# Nanobody substitutions against a Chryseolinea DUF3828 protein

The starting design is a 114-residue nanobody modelled against a DUF3828 domain-containing protein from Chryseolinea. Its CDR1 lies along target helices, CDR2 makes mostly charged contacts, and CDR3 places Phe100 among hydrophobic side chains. All structures here are computed, so every effect on binding is a prediction, not a measurement.

Target: MKTTVITFAALSLSLTAFVSNPMVTEKTITTATSEQMAERVVSALRESSAEHYASLFPTVSDFHAVMEESAEIYGSSLQDAQSEFERTYHANLLPAVKASFESLLERGKEKGIDWKSIRYVGIELTENTSERFGAVPVTIVFASGAKEYRIKMDRAMVLDGQWKVSQFLKLV

Starting design: QVQLVESGGGLVQVGGSLRLSCVVSGSFFLLFDVGWYRQAPGKRREMVADIDRRGSTAYAGSVKGRFTISRDNAKKTSYLQMNNVKPEDTGVYYCRLEMFQDYWGQGTQVTVSS

Predicted structure:
Amino acid sequence: MKTTVITFAALSLSLTAFVSNPMVTEKTITTATSEQMAERVVSALRESSAEHYASLFPTVSDFHAVMEESAEIYGSSLQDAQSEFERTYHANLLPAVKASFESLLERGKEKGIDWKSIRYVGIELTENTSERFGAVPVTIVFASGAKEYRIKMDRAMVLDGQWKVSQFLKLV
Amino acid sequence: QVQLVESGGGLVQVGGSLRLSCVVSGSFFLLFDVGWYRQAPGKRREMVADIDRRGSTAYAGSVKGRFTISRDNAKKTSYLQMNNVKPEDTGVYYCRLEMFQDYWGQGTQVTVSS
């Protein structure tokens, strides 16, 4: 009977490959989605909309899904941990995101940036290896009049193939 | 709130070994990457190593092969094992938890003596 050979090959390949998340790797991330994120950041700045800016960050639901990747480690405390994060997100993290945006707008005004008229120019990504995964330093380039400006974040996150703002932006 | 506490620093002779620990409070440890950074007097803080929530690692070229970063998710702790230390490894070592805003520990001094 040839069951041993078939079982060995089928079990090893199908189970391991099926459980992996091939859609969420640096190798599957396209430049187009990073430019979409950058253009939306510039749009939020042009609108001076903290709500629009905050919507570019990972949501509570996004983070809950990330926590579920470690469900076996959280065990019976998973739901409590998710509830604690949701409270911290709304009480601390989201307000800090909005405050950092307002600070960025004020600093830009001090440098003479006319936010209402800015234009997206481009995105600059640091070359990264596939083994590091996840976080990639990002610089967004925009123009106000004839002058170009740069805002930088040390890390952006990629969740389900979508680039998310995950750090406070700094005017360079 | 989130707190990070480093320990394990001290005096170590050239070629020796030292293990640093970073304990992270709260339930957020598993969500984020942990980084180790160092700052020598008069220099900028530089990355030494990091480890993602799934255990994948990256190292600065100056420490690769000598230092090992690890994490114990159940203990909410990251370790930096420093082997074959050199004088240029002297500095204050910090752990960093990368969230929307960065959280940093207080730092622990490592001094490599000849």

Numbering is sequential along each chain, not an antibody scheme. Each round alters the reference, the best design so far. Substituted residues are always the binder's.

## Phe28 to Gln and Arg54 to Tyr

Phe28 in CDR1 packs against target Glu84, Phe85 and Thr88, while Arg54 in CDR2 forms a salt bridge with target Glu69. Together, the substitutions reduce predicted binding. Gln28 keeps only Phe85, Tyr54 finds no steady partner, and binder Arg53 also loses Glu69. Either substitution could be responsible.

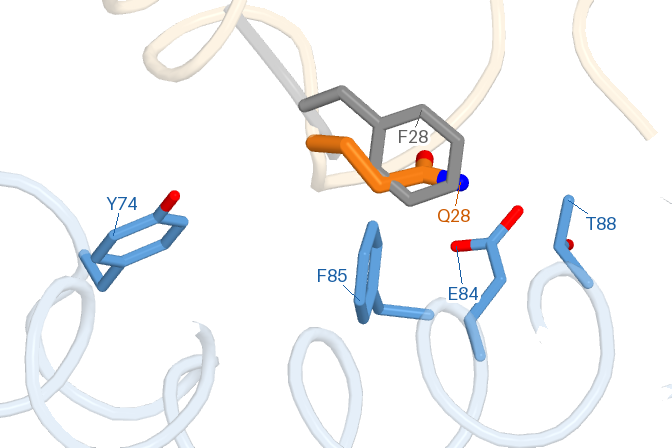
Phe28 to Gln beside target Tyr74, Glu84, Phe85 and Thr88, with the old side chain gray, the new orange and the target blue. Here and below, any dashes link polar atoms that lie close in one sampled model; some don't hold up in repeat predictions, and the text doesn't count them.

## Arg96 to Lys

Arg96 in CDR3 pairs with target Asp154. Lysine is predicted to be tolerated. It keeps the charge but makes no steady contact, suggesting that this salt bridge is dispensable.

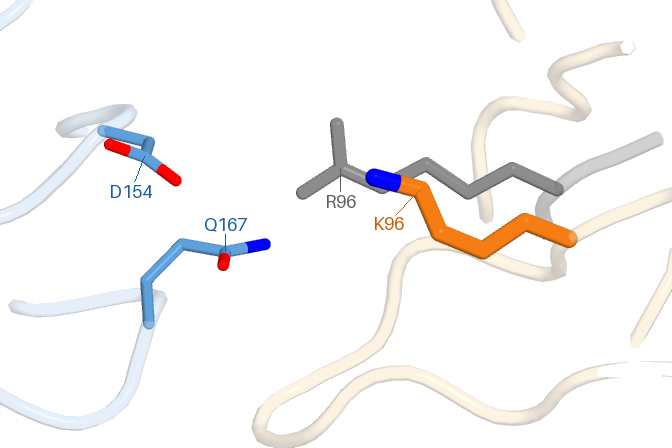
Arg96 to Lys, with target Asp154 and Gln167.

## Ser56 to Ala

Ser56 in CDR2 hydrogen-bonds to the backbone of target Glu131. Predicted binding is unchanged. Alanine rests on target Phe133 instead, perhaps offsetting the lost bond.

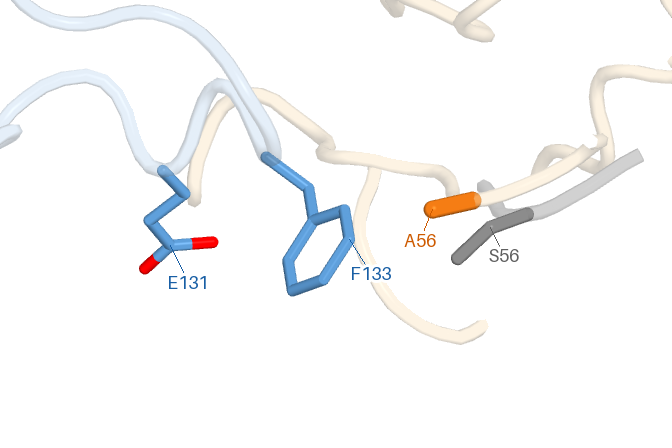
Ser56 to Ala, with target Glu131 and Phe133.

## Leu30 to Trp

Leu30 in CDR1 lies against target Ile73 and Tyr74. By the model, this variant is less likely to bind. Tryptophan reaches target Met67, Tyr74 and Ala81, but the pose shifts and binder Ser27 loses its backbone hydrogen bond to Tyr74. The ring is probably too bulky here.

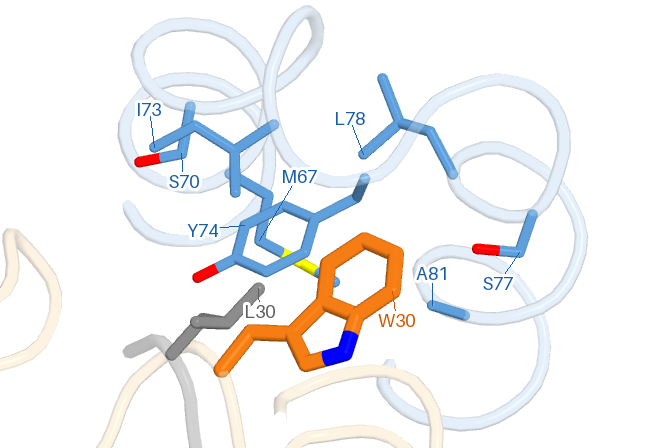
Leu30 to Trp, with target Met67, Ile73, Tyr74 and Ala81.

## Leu30 to Val

The same leucine, on target Ile73 and Tyr74, now gives way to a smaller residue. Predicted binding is improved, and this design becomes the reference. Valine packs against target Ser70 and Tyr74, where its compact shape may let the loop sit more comfortably.

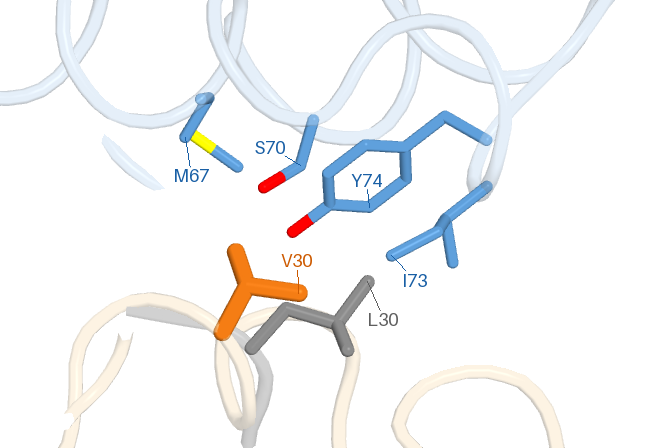
Leu30 to Val, with target Ser70, Ile73 and Tyr74.

## Leu31 to Trp and Glu98 to Trp

Leu31 in CDR1 nestles among target Phe63, Val66, Met67 and Phe85; Glu98 in CDR3 now only grazes target Arg155. The pair is predicted to be damaging. Trp98 gains packing on target Arg155 and Gln167, but Trp31 merely brushes Val66. Losing the leucine's hydrophobic fit is the likelier cause, though neither substitution is tested alone.

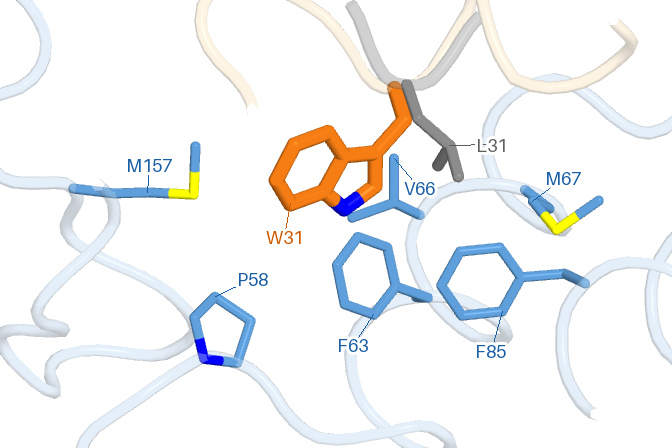
Leu31 to Trp, with target Phe63, Val66, Met67 and Phe85.

## Ser56 to Tyr

In this reference, Ser56 has no steady target contact. The substitution leaves predicted binding unchanged. Tyrosine packs on target Phe133 while binder Asp52 loses that contact, so one may simply replace the other.

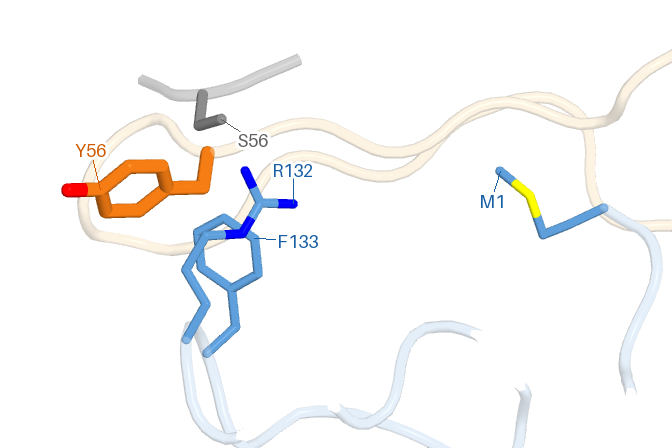
Ser56 to Tyr, with target Arg132 and Phe133.

## Glu98 to Ile

Glu98 makes only glancing contact with target Arg155. Isoleucine is predicted to be strongly advantageous and enters the reference. It packs against target Arg155 and Gln167, as tryptophan did, and binder Phe28 and Asp33 gain packing on target Met67 and Arg155 respectively. Covering the nonpolar stems of Arg155 and Gln167 seems more useful than a poorly engaged negative charge.

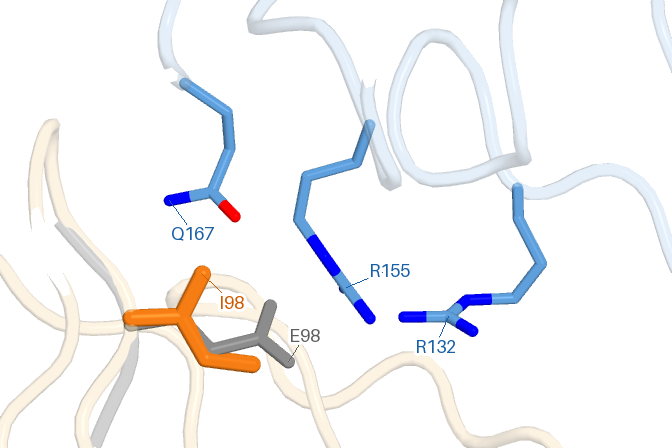
Glu98 to Ile, with target Arg132, Arg155 and Gln167.

## Thr57 to Asn

Thr57 in CDR2 lightly touches target Arg132. The model finds the variant about as likely to bind as the reference. Asn57 forms a backbone hydrogen bond with Arg132, which apparently adds little.

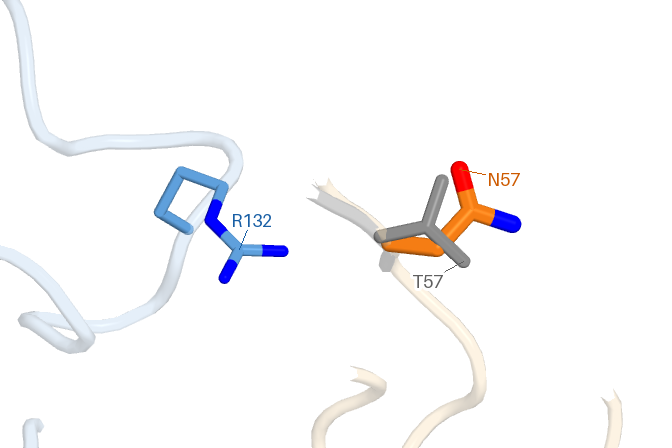
Thr57 to Asn, with target Arg132.

## Phe28 to His

Phe28 now contacts target Met67, Glu84, Phe85 and Thr88. With histidine, predicted binding is reduced. The new ring packs on Met67, Ala81 and Phe85 and hydrogen-bonds to Glu84, but leaves Thr88, while binder Ser27 loses its bond to target Tyr74. In this background, a more polar ring may support CDR1 less well.

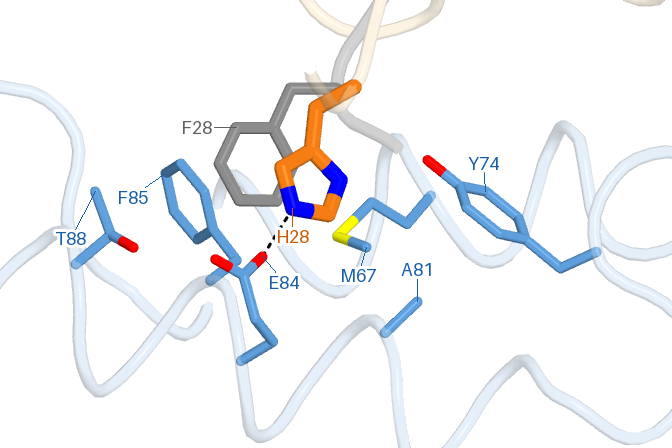
Phe28 to His, with target Met67, Ala81, Glu84, Phe85 and Thr88.

## Arg96 to Gly and Tyr103 to Phe

Arg96 bridges to target Asp154 and hydrogen-bonds to Gln167; Tyr103, also in CDR3, skims target Leu93. The combination is predicted to be severely damaging. Gly96 has no steady contact, Phe103 meets target Asn92, and the pose shifts. Since lysine also lost the salt bridge without penalty, glycine may instead remove charge or support for the loop, though Phe103 could contribute.

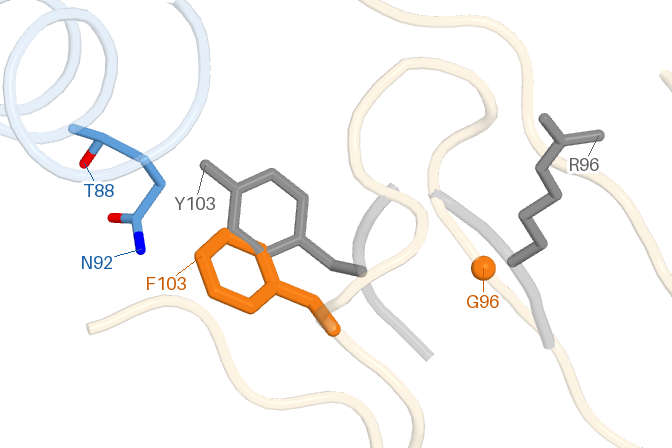
Arg96 to Gly and Tyr103 to Phe near target Thr88 and Asn92, with the old binder laid onto the new pose.

## Phe32 to Tyr and Asp52 to Ser

Phe32 in CDR1 has no steady target partner, and Asp52 in CDR2 only brushes target Arg132 and Ala135. By the model, the new design is more likely to bind, so both substitutions join the reference. Contacts at both positions stay the same and do not explain the gain.

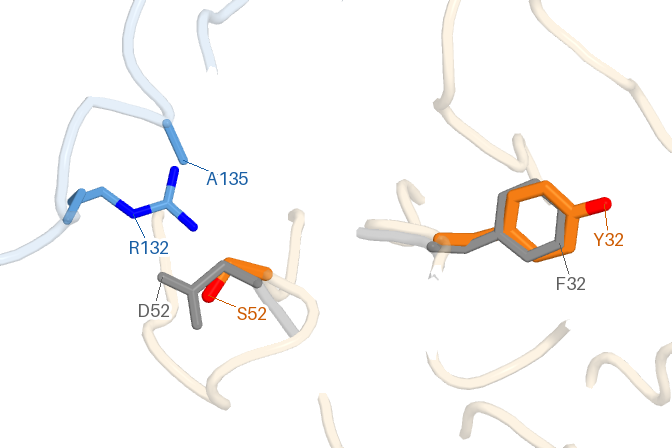
Phe32 to Tyr and Asp52 to Ser, with target Arg132 and Ala135.

## Phe28 to His and Phe100 to Val

Phe28 retains its helical contacts. Phe100 fills a pocket of target Phe57, Pro58, Phe63, Tyr89, Leu93, Val97, Ser166 and Phe168, bonding backbone to backbone with the last two. The pair is predicted to be tolerated.

His28 keeps Met67, Glu84 and Phe85. Val100 keeps Phe57, Leu93, Phe168 and its bond to Ser166, while binder Met99 gains a backbone hydrogen bond to target Gln167. This adjustment may compensate, although the contacts do not settle why histidine carries no net cost here.

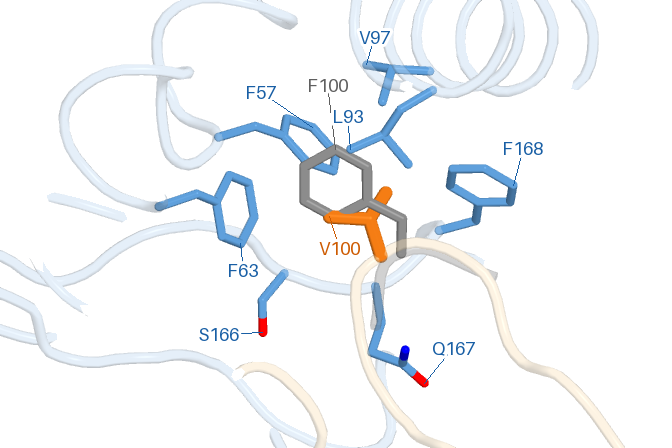
Phe100 to Val, with target Phe57, Leu93, Ser166 and Phe168.

## Phe28 to Leu and Phe100 to Tyr

The same phenylalanines start against the target's Phe85 helix and in its hydrophobic pocket, respectively. Predicted binding is reduced. Leu28 retains only Phe85, and Tyr100 only Leu93 and Phe168, without the backbone bonds. The pocket may accept a smaller residue more readily than an added hydroxyl, but the losses at position 28 could also explain the result.

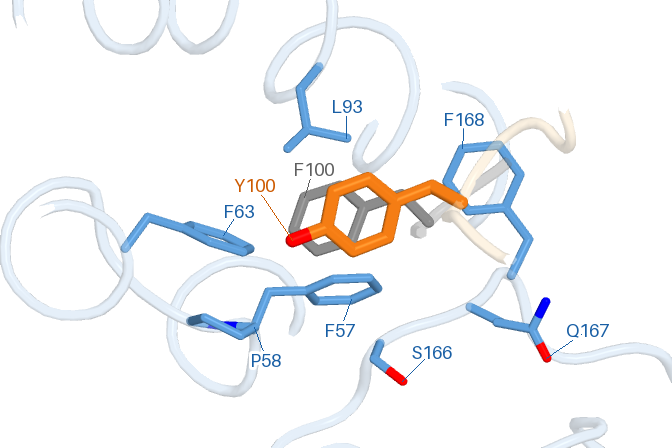
Phe100 to Tyr, with target Phe57, Phe63, Leu93 and Phe168.

## Ile51 to Glu and Arg54 to Ile

In CDR2, Ile51 has no steady target contact and Arg54 now leans on target Phe133. The model rates this variant less likely to bind. Neither new residue engages the target, and binder Arg53 and Ser56 lose their bonds to target Glu69 and Arg132 respectively. Position 51 usually faces a nanobody's core, so a charge there may unsettle the loop.

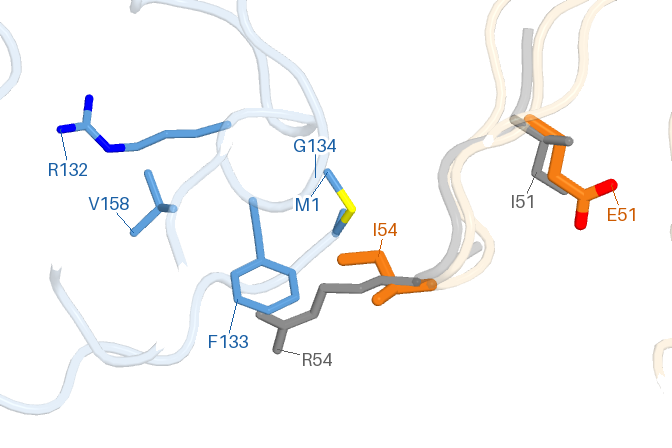
Arg54 to Ile and Ile51 to Glu, with target Arg132, Phe133 and Val158.

## Met99 to Gly and Phe100 to Val

Met99 in CDR3 rests on target Phe63, beside Phe100 in its pocket. Predicted binding is unchanged. Valine repeats its earlier contacts, Gly99 forms a backbone hydrogen bond with target Gln167, and binder Gln101 picks up target Leu93. These gains may again balance the lost packing.

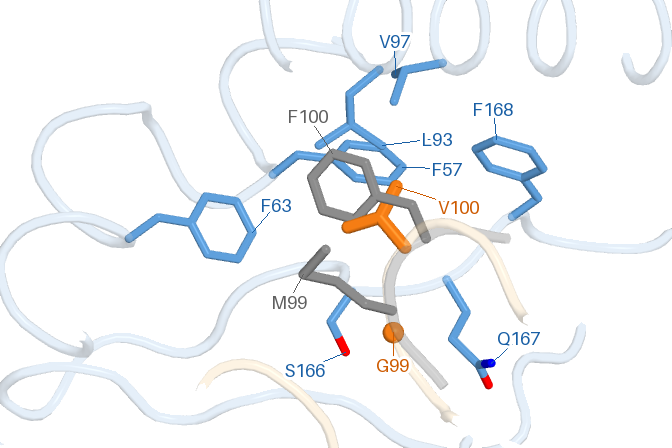
Met99 to Gly and Phe100 to Val, with target Phe63, Leu93, Ser166 and Gln167.

## Arg54 to Pro

Arg54 sits against target Phe133. Proline is predicted to be tolerated, and the reference stands. Its ring keeps that contact, suggesting that the positive charge is unnecessary.

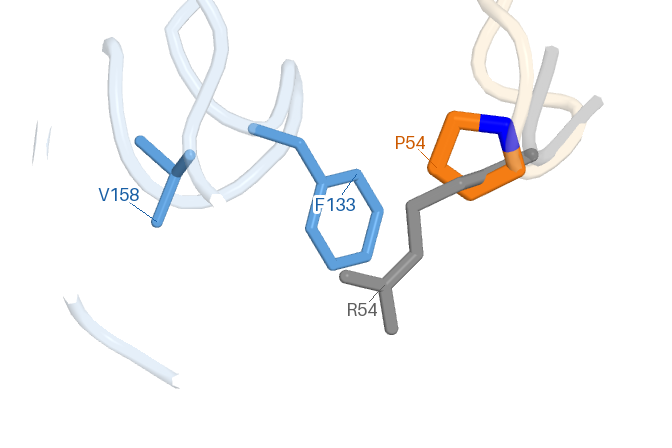
Arg54 to Pro, with target Phe133 and Val158.

## The final design

The best design combines Leu30 to Val, Phe32 to Tyr, Asp52 to Ser and Glu98 to Ile. Its predicted binding is greatly improved over the start, and its interface is modelled with confidence.

Final sequence: QVQLVESGGGLVQVGGSLRLSCVVSGSFFVLYDVGWYRQAPGKRREMVADISRRGSTAYAGSVKGRFTISRDNAKKTSYLQMNNVKPEDTGVYYCRLIMFQDYWGQGTQVTVSS

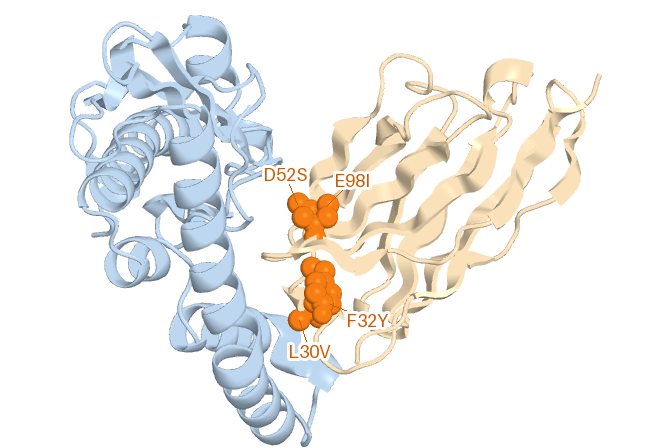
The final complex, with the target pale blue, the binder pale orange and the substituted side chains as orange spheres.

## What this target wants

The predictions favor hydrophobic side chains of the right size. In CDR1, that means Phe28 against target Phe85 and Thr88, a compact Val30 against Ser70 and Tyr74, and Leu31 beside Phe63 and Met67. In CDR3, Ile98 on target Arg155 and Gln167 gives the largest predicted gain. Position 100 holds the pocket around target Phe57, Leu93 and Phe168, with valine an accepted alternative to phenylalanine in the pairs tried.

Around these, the final model pairs binder Asp33 and Asp50 with target Arg155, Asp50 also with Arg132, and Arg53 with Glu69; none is tested by substitution. Position 96 accepts arginine or lysine, positions 56 and 57 appear permissive, and Tyr32 and Ser52 are favored as a pair.

The predictions argue against tryptophan at 30 and, on its own, histidine at 28. Trp31, Glu51, Gly96 and Tyr100 also deserve caution, though each is seen only alongside another substitution.